The target was phosphoribosyl-ATP pyrophosphatase from Lactiplantibacillus plantarum.

Target sequence: MQNMEELYELIKQRKATPKKGSYTDYLFTKGLDKILKKVGEESTEVIVAAKNPGDDELTYETADLLYHVLVLLVERGVSFDQIKQELAKREGKMSDYKDRPEIKNL

Starting minibinder sequence: SNPNMALARYVRSREKGLVAQYKYVSPENQAQLEEVYDGFEALEKDEDATYQGIRALHRRFRAIMDKVDAEEDAVEDAEQ

The predicted pose of the binder on its target:
Amino acid sequence: MQNMEELYELIKQRKATPKKGSYTDYLFTKGLDKILKKVGEESTEVIVAAKNPGDDELTYETADLLYHVLVLLVERGVSFDQIKQELAKREGKMSDYKDRPEIKNL
Amino acid sequence: SNPNMALARYVRSREKGLVAQYKYVSPENQAQLEEVYDGFEALEKDEDATYQGIRALHRRFRAIMDKVDAEEDAVEDAEQ
Repeated sequence: MQNMEELYELIKQRKATPKKGSYTDYLFTKGLDKILKKVGEESTEVIVAAKNPGDDELTYETADLLYHVLVLLVERGVSFDQIKQELAKREGKMSDYKDRPEIKNL
Repeated sequence: SNPNMALARYVRSREKGLVAQYKYVSPENQAQLEEVYDGFEALEKDEDATYQGIRALHRRFRAIMDKVDAEEDAVEDAEQ
């Protein structure tokens, strides 16, 4: 797996042609609410791992979080191109705090 | 001033939020989760709190949640 878009396409292929007993099949079989719980769980793993002195746990948990976010996108039918387009809209604007959408209660 | 006190509070808050997403948590598992929350609350007030103490409580949380996941899966499977 060389990049996030290739991983997205592999996950989509695994949904279309399930491998029985695989973790990916388990997630799609259980559905959106289970996937959301895993995204929340893995984000907490990243937070805890980030305080570990080494890089190995943070690397492992970050990859797990990213994997589960892509599973979420496939489950919801959000294409990877939609993500790229959203990021492209923000290019340049994300470099300046004041160009963000207004937060009315600071 | 010990940053581990703030980390303990933050992790406890996130873990409570995760549990709140579950429809089915047995009284036994809920009691064990409350013990974990109490542990975090103690670390939040302990100027000598360590990262390893937080990690140990977090691992205990994960072990309990494996059981919570299995119980919810079993209830949902029985409803089909």

All structures and binding outcomes here were predicted by computation, and none was measured in an assay.

The first design changed the starting binder's loop residue Tyr22 to Trp and, in helix 3, Arg62 to Asn and Asp73 to Tyr. Tyr22 had rested against target Lys37, Arg62 had formed salt bridges with target Glu41 and Glu45, and Asp73 had paired with target Lys30 and Lys34 while hydrogen-bonding to Tyr26. Predicted affinity decreased sharply, leaving the starting binder as the current lead. No reliable bound structure emerged, though removing complementary charges was a plausible cause.

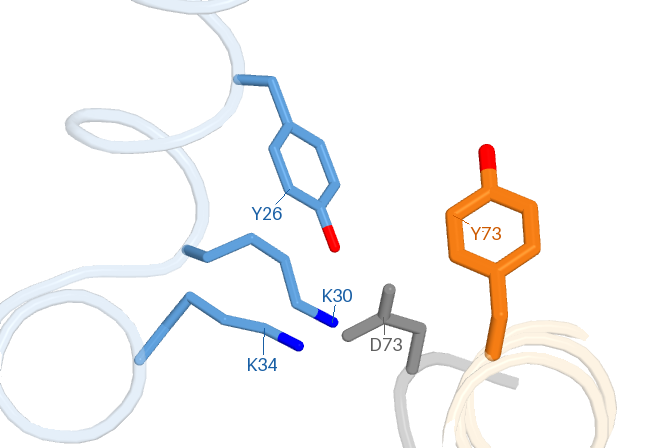
Asp73 to Tyr, with the old side chain in gray, the new one in orange, and target Tyr26, Lys30 and Lys34 in blue. Dashes in these pictures mark polar contacts in a single prediction; the discussion ignores those that don't recur across predictions.

The next design combined Tyr22 to Glu, His58 to Leu and Asp73 to Trp. His58, in helix 3, had hydrogen-bonded to target Glu45 and touched Val48. The result was a large decrease in predicted affinity. The binder could not be placed with confidence, and the loss could not be assigned to any one mutation.

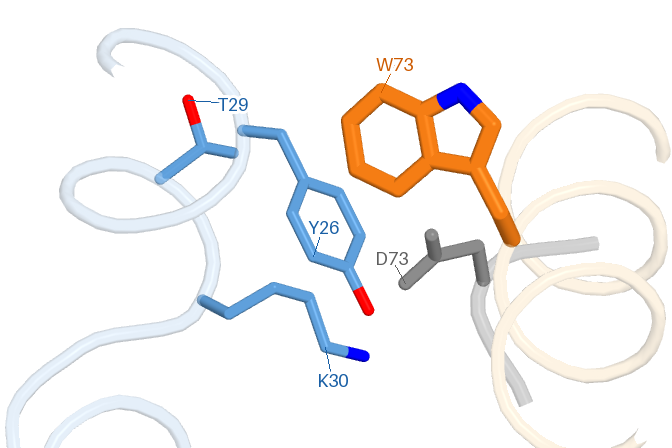
Asp73 to Trp near target Tyr26, Thr29 and Lys30, with the old binder laid onto the new pose.

Leu18 to Arg altered a helix 1 residue that lay against target Gly40 and Glu41. Predicted affinity was essentially unchanged, and the mutation was not kept. Arginine retained those contacts and added a salt bridge to Glu41, whose benefit may have been offset by the cost of drawing the charges out of water.

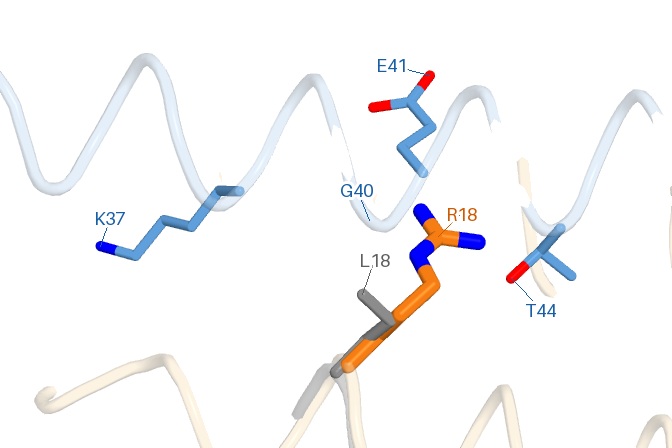
Leu18 to Arg, with target Lys37, Gly40, Glu41 and Thr44.

Tyr22 to Glu was then joined by Tyr51 to Gln and His58 to Tyr. Tyr51, in helix 3, had hydrogen-bonded to the backbone of target Val48 and nestled against Val48, Lys51 and Asn52. Predicted affinity fell steeply, so the current lead stood. The modelled complex was too uncertain to show why.

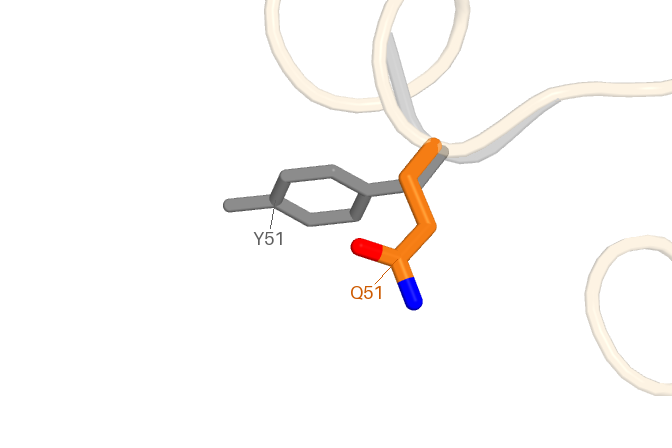
Tyr51 to Gln, with the old binder laid onto the new pose and no target residue near enough to draw.

Another design carried Tyr10 to Ile, Tyr51 to Phe and Asp73 to Glu. Tyr10, in helix 1, had leaned on target Ile47. Predicted affinity decreased, and the set was dropped. Ile10 only grazed Ile47, Phe51 kept its packing but lacked the hydroxyl for the backbone hydrogen bond, and Glu73 held target Tyr26 and Lys30 but not Lys34. Binder Asp69 also lost its salt bridge to Lys34. Any of these losses could have contributed.

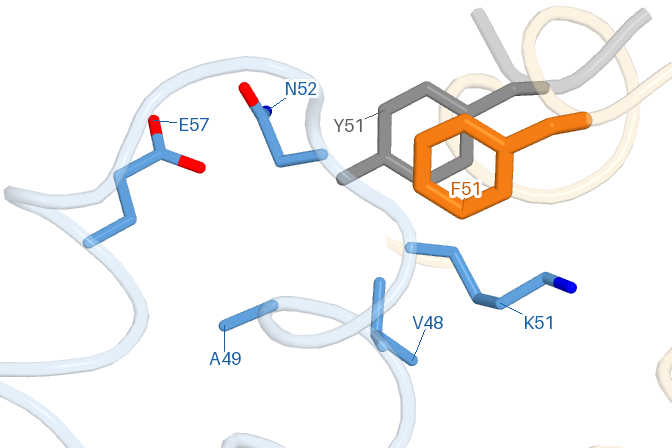
Tyr51 to Phe, with target Val48, Ala49, Lys51, Asn52 and Glu57.

Glu15 to Ala in helix 1 and Lys45 to Asn in helix 2 accompanied Asp69 to Glu in helix 3. Only Asp69 had engaged the target steadily, pairing with Lys34 and Lys38 while sitting near the like charge of Glu41. This design matched the current lead in predicted affinity and did not replace it. Glu69 preserved the salt bridges and added a hydrogen bond to target Tyr26, while the other new residues stayed off the interface, consistent with a conservative exchange.

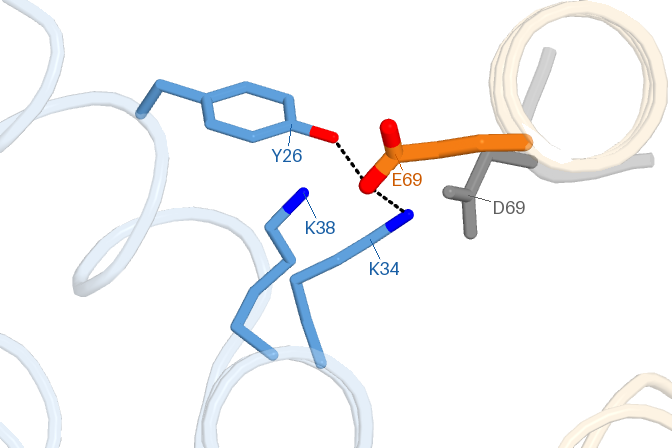
Asp69 to Glu, with target Tyr26, Lys34 and Lys38.

Arg14 to Leu was made alone. This helix 1 arginine had hydrogen-bonded to target Ser43 and Thr44 and touched Ile47. Predicted affinity increased, and the design became the current lead. Leucine gave up the hydrogen bonds and settled against Thr44. A compact, helix-favoring hydrophobic residue probably suited this uncharged patch better than a partly buried charge.

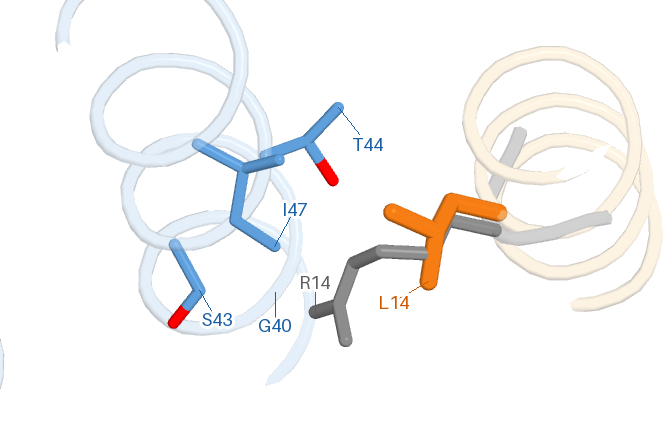
Arg14 to Leu, with target Gly40, Ser43, Thr44 and Ile47.

On that background came Val11 to Lys, Leu18 to Asn and Tyr51 to Asn. Val11, in helix 1, had contacted target Val48, Leu18 had covered Gly40 and Glu41, and Tyr51 had bonded to the Val48 backbone. A large drop in predicted affinity ruled the design out. There was no dependable pose to inspect, but placing charged and polar groups around Val48 may have disrupted hydrophobic packing.

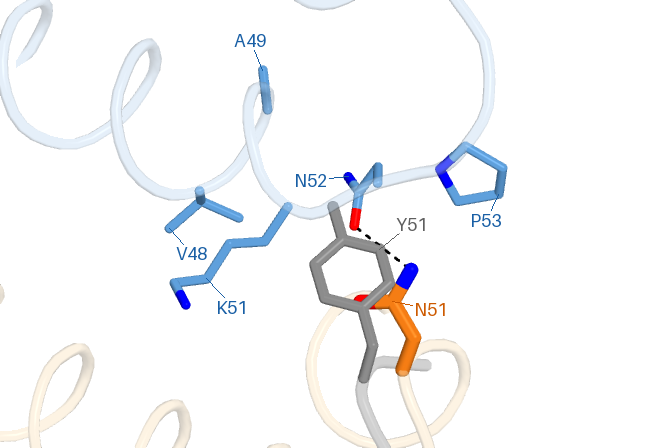
Tyr51 to Asn, with target Val48, Ala49, Lys51, Asn52 and Pro53.

His58 to Lys replaced only the ring that hydrogen-bonded to target Glu45 and lay against Val48. Predicted affinity decreased, so histidine stayed. Lysine formed a salt bridge with Glu45 and touched Thr44 but left Val48, and binder Tyr51 traded its backbone hydrogen bond for bonds to target Asn52 and Glu57. Charge pairing apparently could not replace histidine's combination of shape and hydrogen bonding.

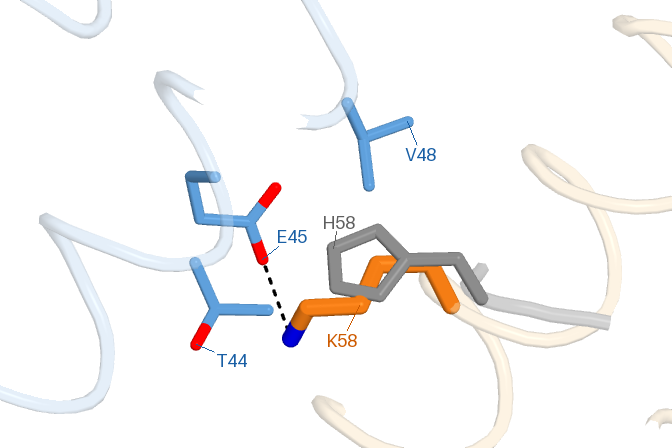
His58 to Lys, with target Thr44, Glu45 and Val48.

Tyr51 to His, His58 to Asn and Glu76 to Gly were combined in helix 3. The first two positions had flanked target Val48, and Glu76 had paired with target Lys30. Predicted affinity fell far below that of the current lead, which was retained. His51 and Asn58 preserved the hydrogen bonds of their predecessors, so the contacts explained the size of the loss poorly. Gly76 gave up the salt bridge and may also have loosened the helix.

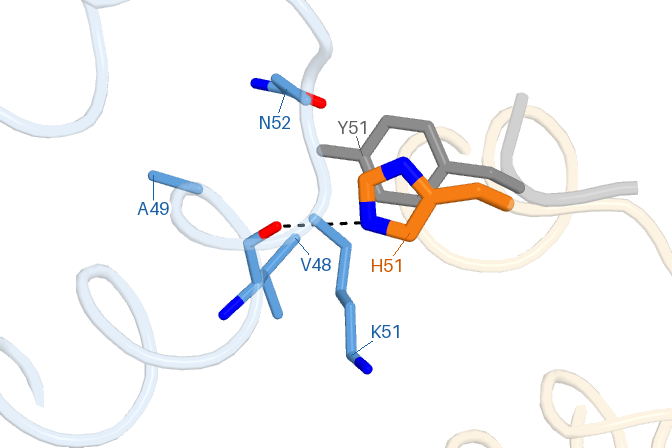
Tyr51 to His, with target Val48, Ala49, Lys51 and Asn52.

The following design introduced Leu7 to Phe in helix 1, with Arg55 to Leu and Asp69 to Ala in helix 3. In the current lead, Leu7 touched target Lys51, Arg55 paired with Glu57, and Asp69 bonded to Tyr26 and Lys34. Predicted affinity increased greatly, and all three mutations were carried forward. Phe7 reached target Ile47 as well as Lys51, whereas Leu55 and Ala69 merely brushed Val48 and Lys34, respectively. Binder Leu14 and Leu18 gained packing, and Tyr22 gained a hydrogen bond to target Glu41. Better seating of helix 1 was a plausible reason, although no mutation could be credited separately.

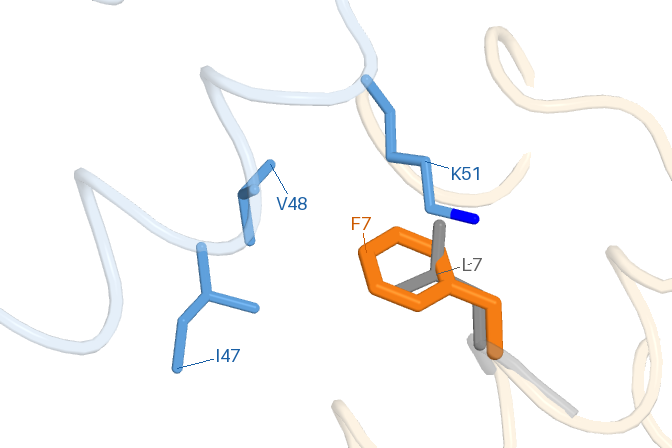
Leu7 to Phe, with target Ile47, Val48 and Lys51.

Asp73 to Trp was next made by itself, at the residue that paired with target Lys30 and Lys34 and hydrogen-bonded to Tyr26. It caused a steep decrease in predicted affinity and was discarded. Tryptophan still touched and bonded to Tyr26 but lost the salt bridges, suggesting that this lysine-rich patch needed a negative charge here. The same loss may have hurt the earlier designs with an aromatic residue at this position.

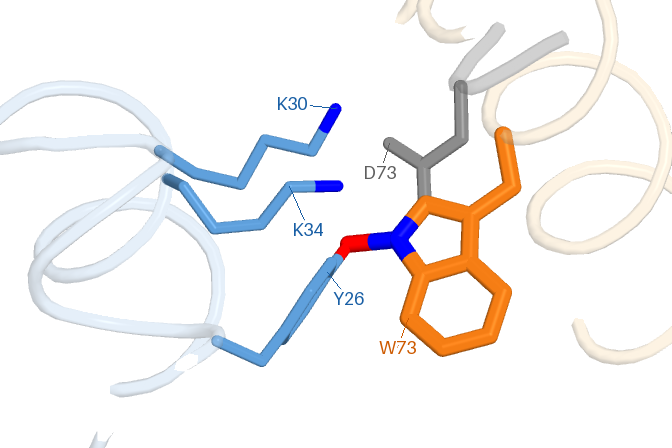
Asp73 to Trp, with target Tyr26, Lys30 and Lys34.

Tyr10 to Leu, Ser13 to Asp and Val19 to Ala all lay in helix 1. Of the old residues, only Tyr10 had a steady target contact, with Ile47. Predicted affinity held about level, and the current lead stayed. Leu10 scarcely reached Ile47 and the other two made no lasting contact, which suggested that the tyrosine's packing was dispensable.

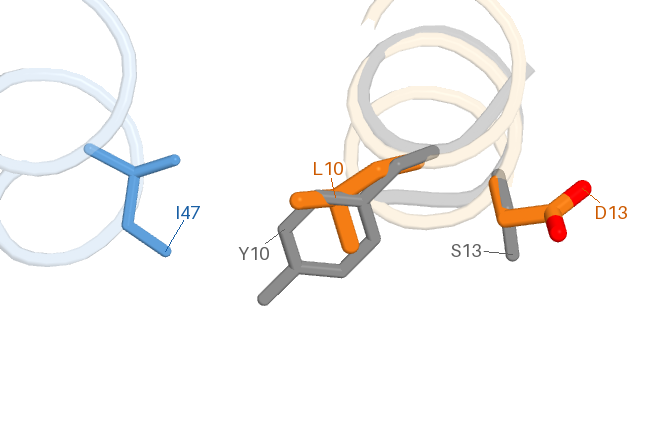
Tyr10 to Leu and Ser13 to Asp, with target Ile47.

Another helix 1 design combined Pro3 to Ser, Val11 to Ile and Leu18 to Asn. Pro3 had made no steady contact, Val11 had touched target Val48, and Leu18 had lain across target Gly40, Glu41 and Thr44. A slight increase in predicted affinity made this the current lead. Ser3 stayed clear of the target, Ile11 remained on Val48, and Asn18 touched Glu41 and hydrogen-bonded to Thr44. That bond or the larger residue at position 11 may have helped. The result also hinted that Asn18 had not driven the earlier loss alongside binder Lys11 and Asn51.

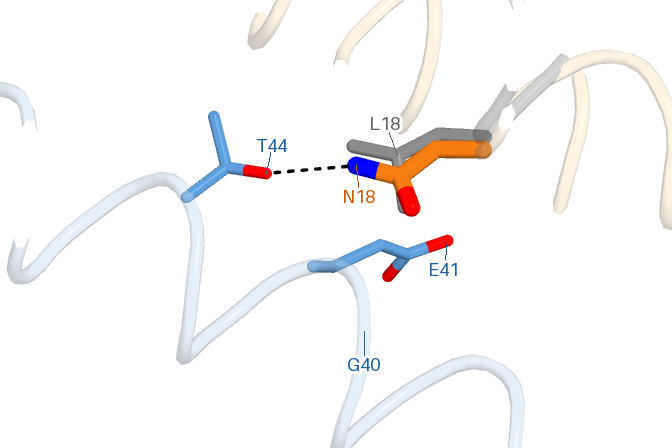
Leu18 to Asn, with target Gly40, Glu41 and Thr44.

Tyr10 to Leu was then combined with Gln21 to Leu, also in helix 1, and Ala69 to Glu. Tyr10 had contacted target Ile47, Gln21 had rested on Lys37, and Ala69 had only skimmed Lys34. There was no appreciable change in predicted affinity, and none of the mutations was kept. Leu10 made marginal contact, Leu21 stayed against Lys37, and Glu69 bonded to target Tyr26 and paired with Lys34 and Lys38. Unless opposing effects cancelled, salt bridges from position 69 seemed to add little.

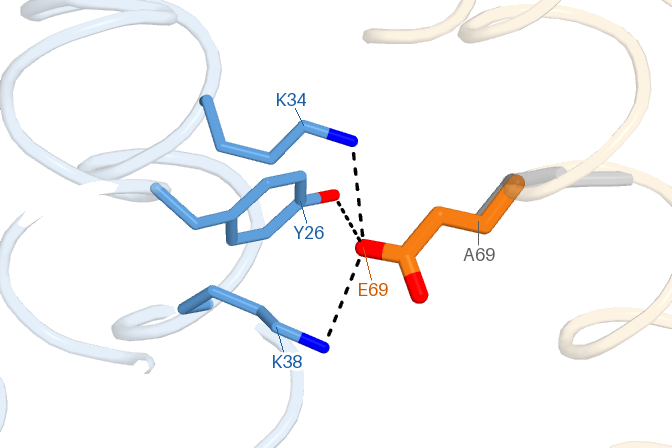
Ala69 to Glu, with target Tyr26, Lys34 and Lys38.

The best design overall carried Pro3 to Ser, Leu7 to Phe, Val11 to Ile, Arg14 to Leu, Leu18 to Asn, Arg55 to Leu and Asp69 to Ala. Its predicted affinity was far above that of the starting binder, and its interface was modelled with confidence.

Final sequence: SNSNMAFARYIRSLEKGNVAQYKYVSPENQAQLEEVYDGFEALEKDEDATYQGILALHRRFRAIMDKVAAEEDAVEDAEQ

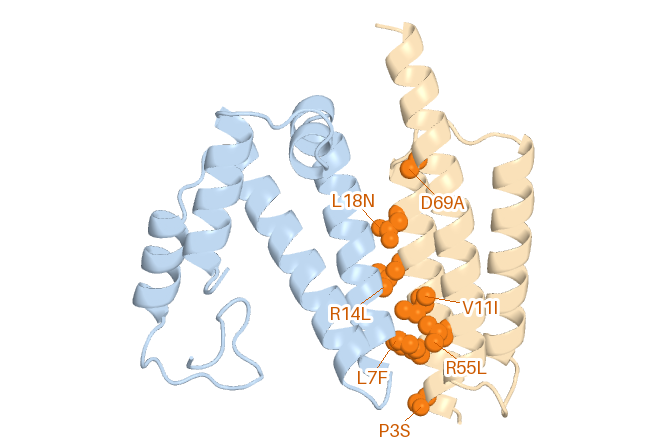
The whole final complex, with the target in pale blue, the binder in pale orange and side chains that differ from the start as orange spheres.

Taken together, the predictions favored a binder that covered target Thr44, Ile47, Val48 and Lys51 with hydrophobic side chains from helix 1: an aromatic residue at position 7 and aliphatic ones at 11 and 14, of which only Leu14 was tested alone. Position 18 accepted leucine, arginine or asparagine, and positions 10 and 21 tolerated leucine. In helix 3, the predictions favored rings that could both pack and hydrogen-bond, with Tyr51 on the target's Val48 backbone and His58 on its Glu45. Farther along, they favored acidic residues facing target Lys30, Lys34 and Lys37, most clearly Asp73, accompanied by Glu72, Glu76 and Asp77. Binder Tyr22 and Arg62, facing target Glu41 and Glu45, also remained, though they were only ever changed alongside other residues.

The changes to avoid were a bulky neutral residue at binder position 73, lysine at 58 and arginine at 14. Every design that replaced Tyr51 also lost predicted affinity, always with other mutations present. Extra salt bridges were no guarantee of improvement, since those added at positions 18, 58 and 69 came with no predicted gain.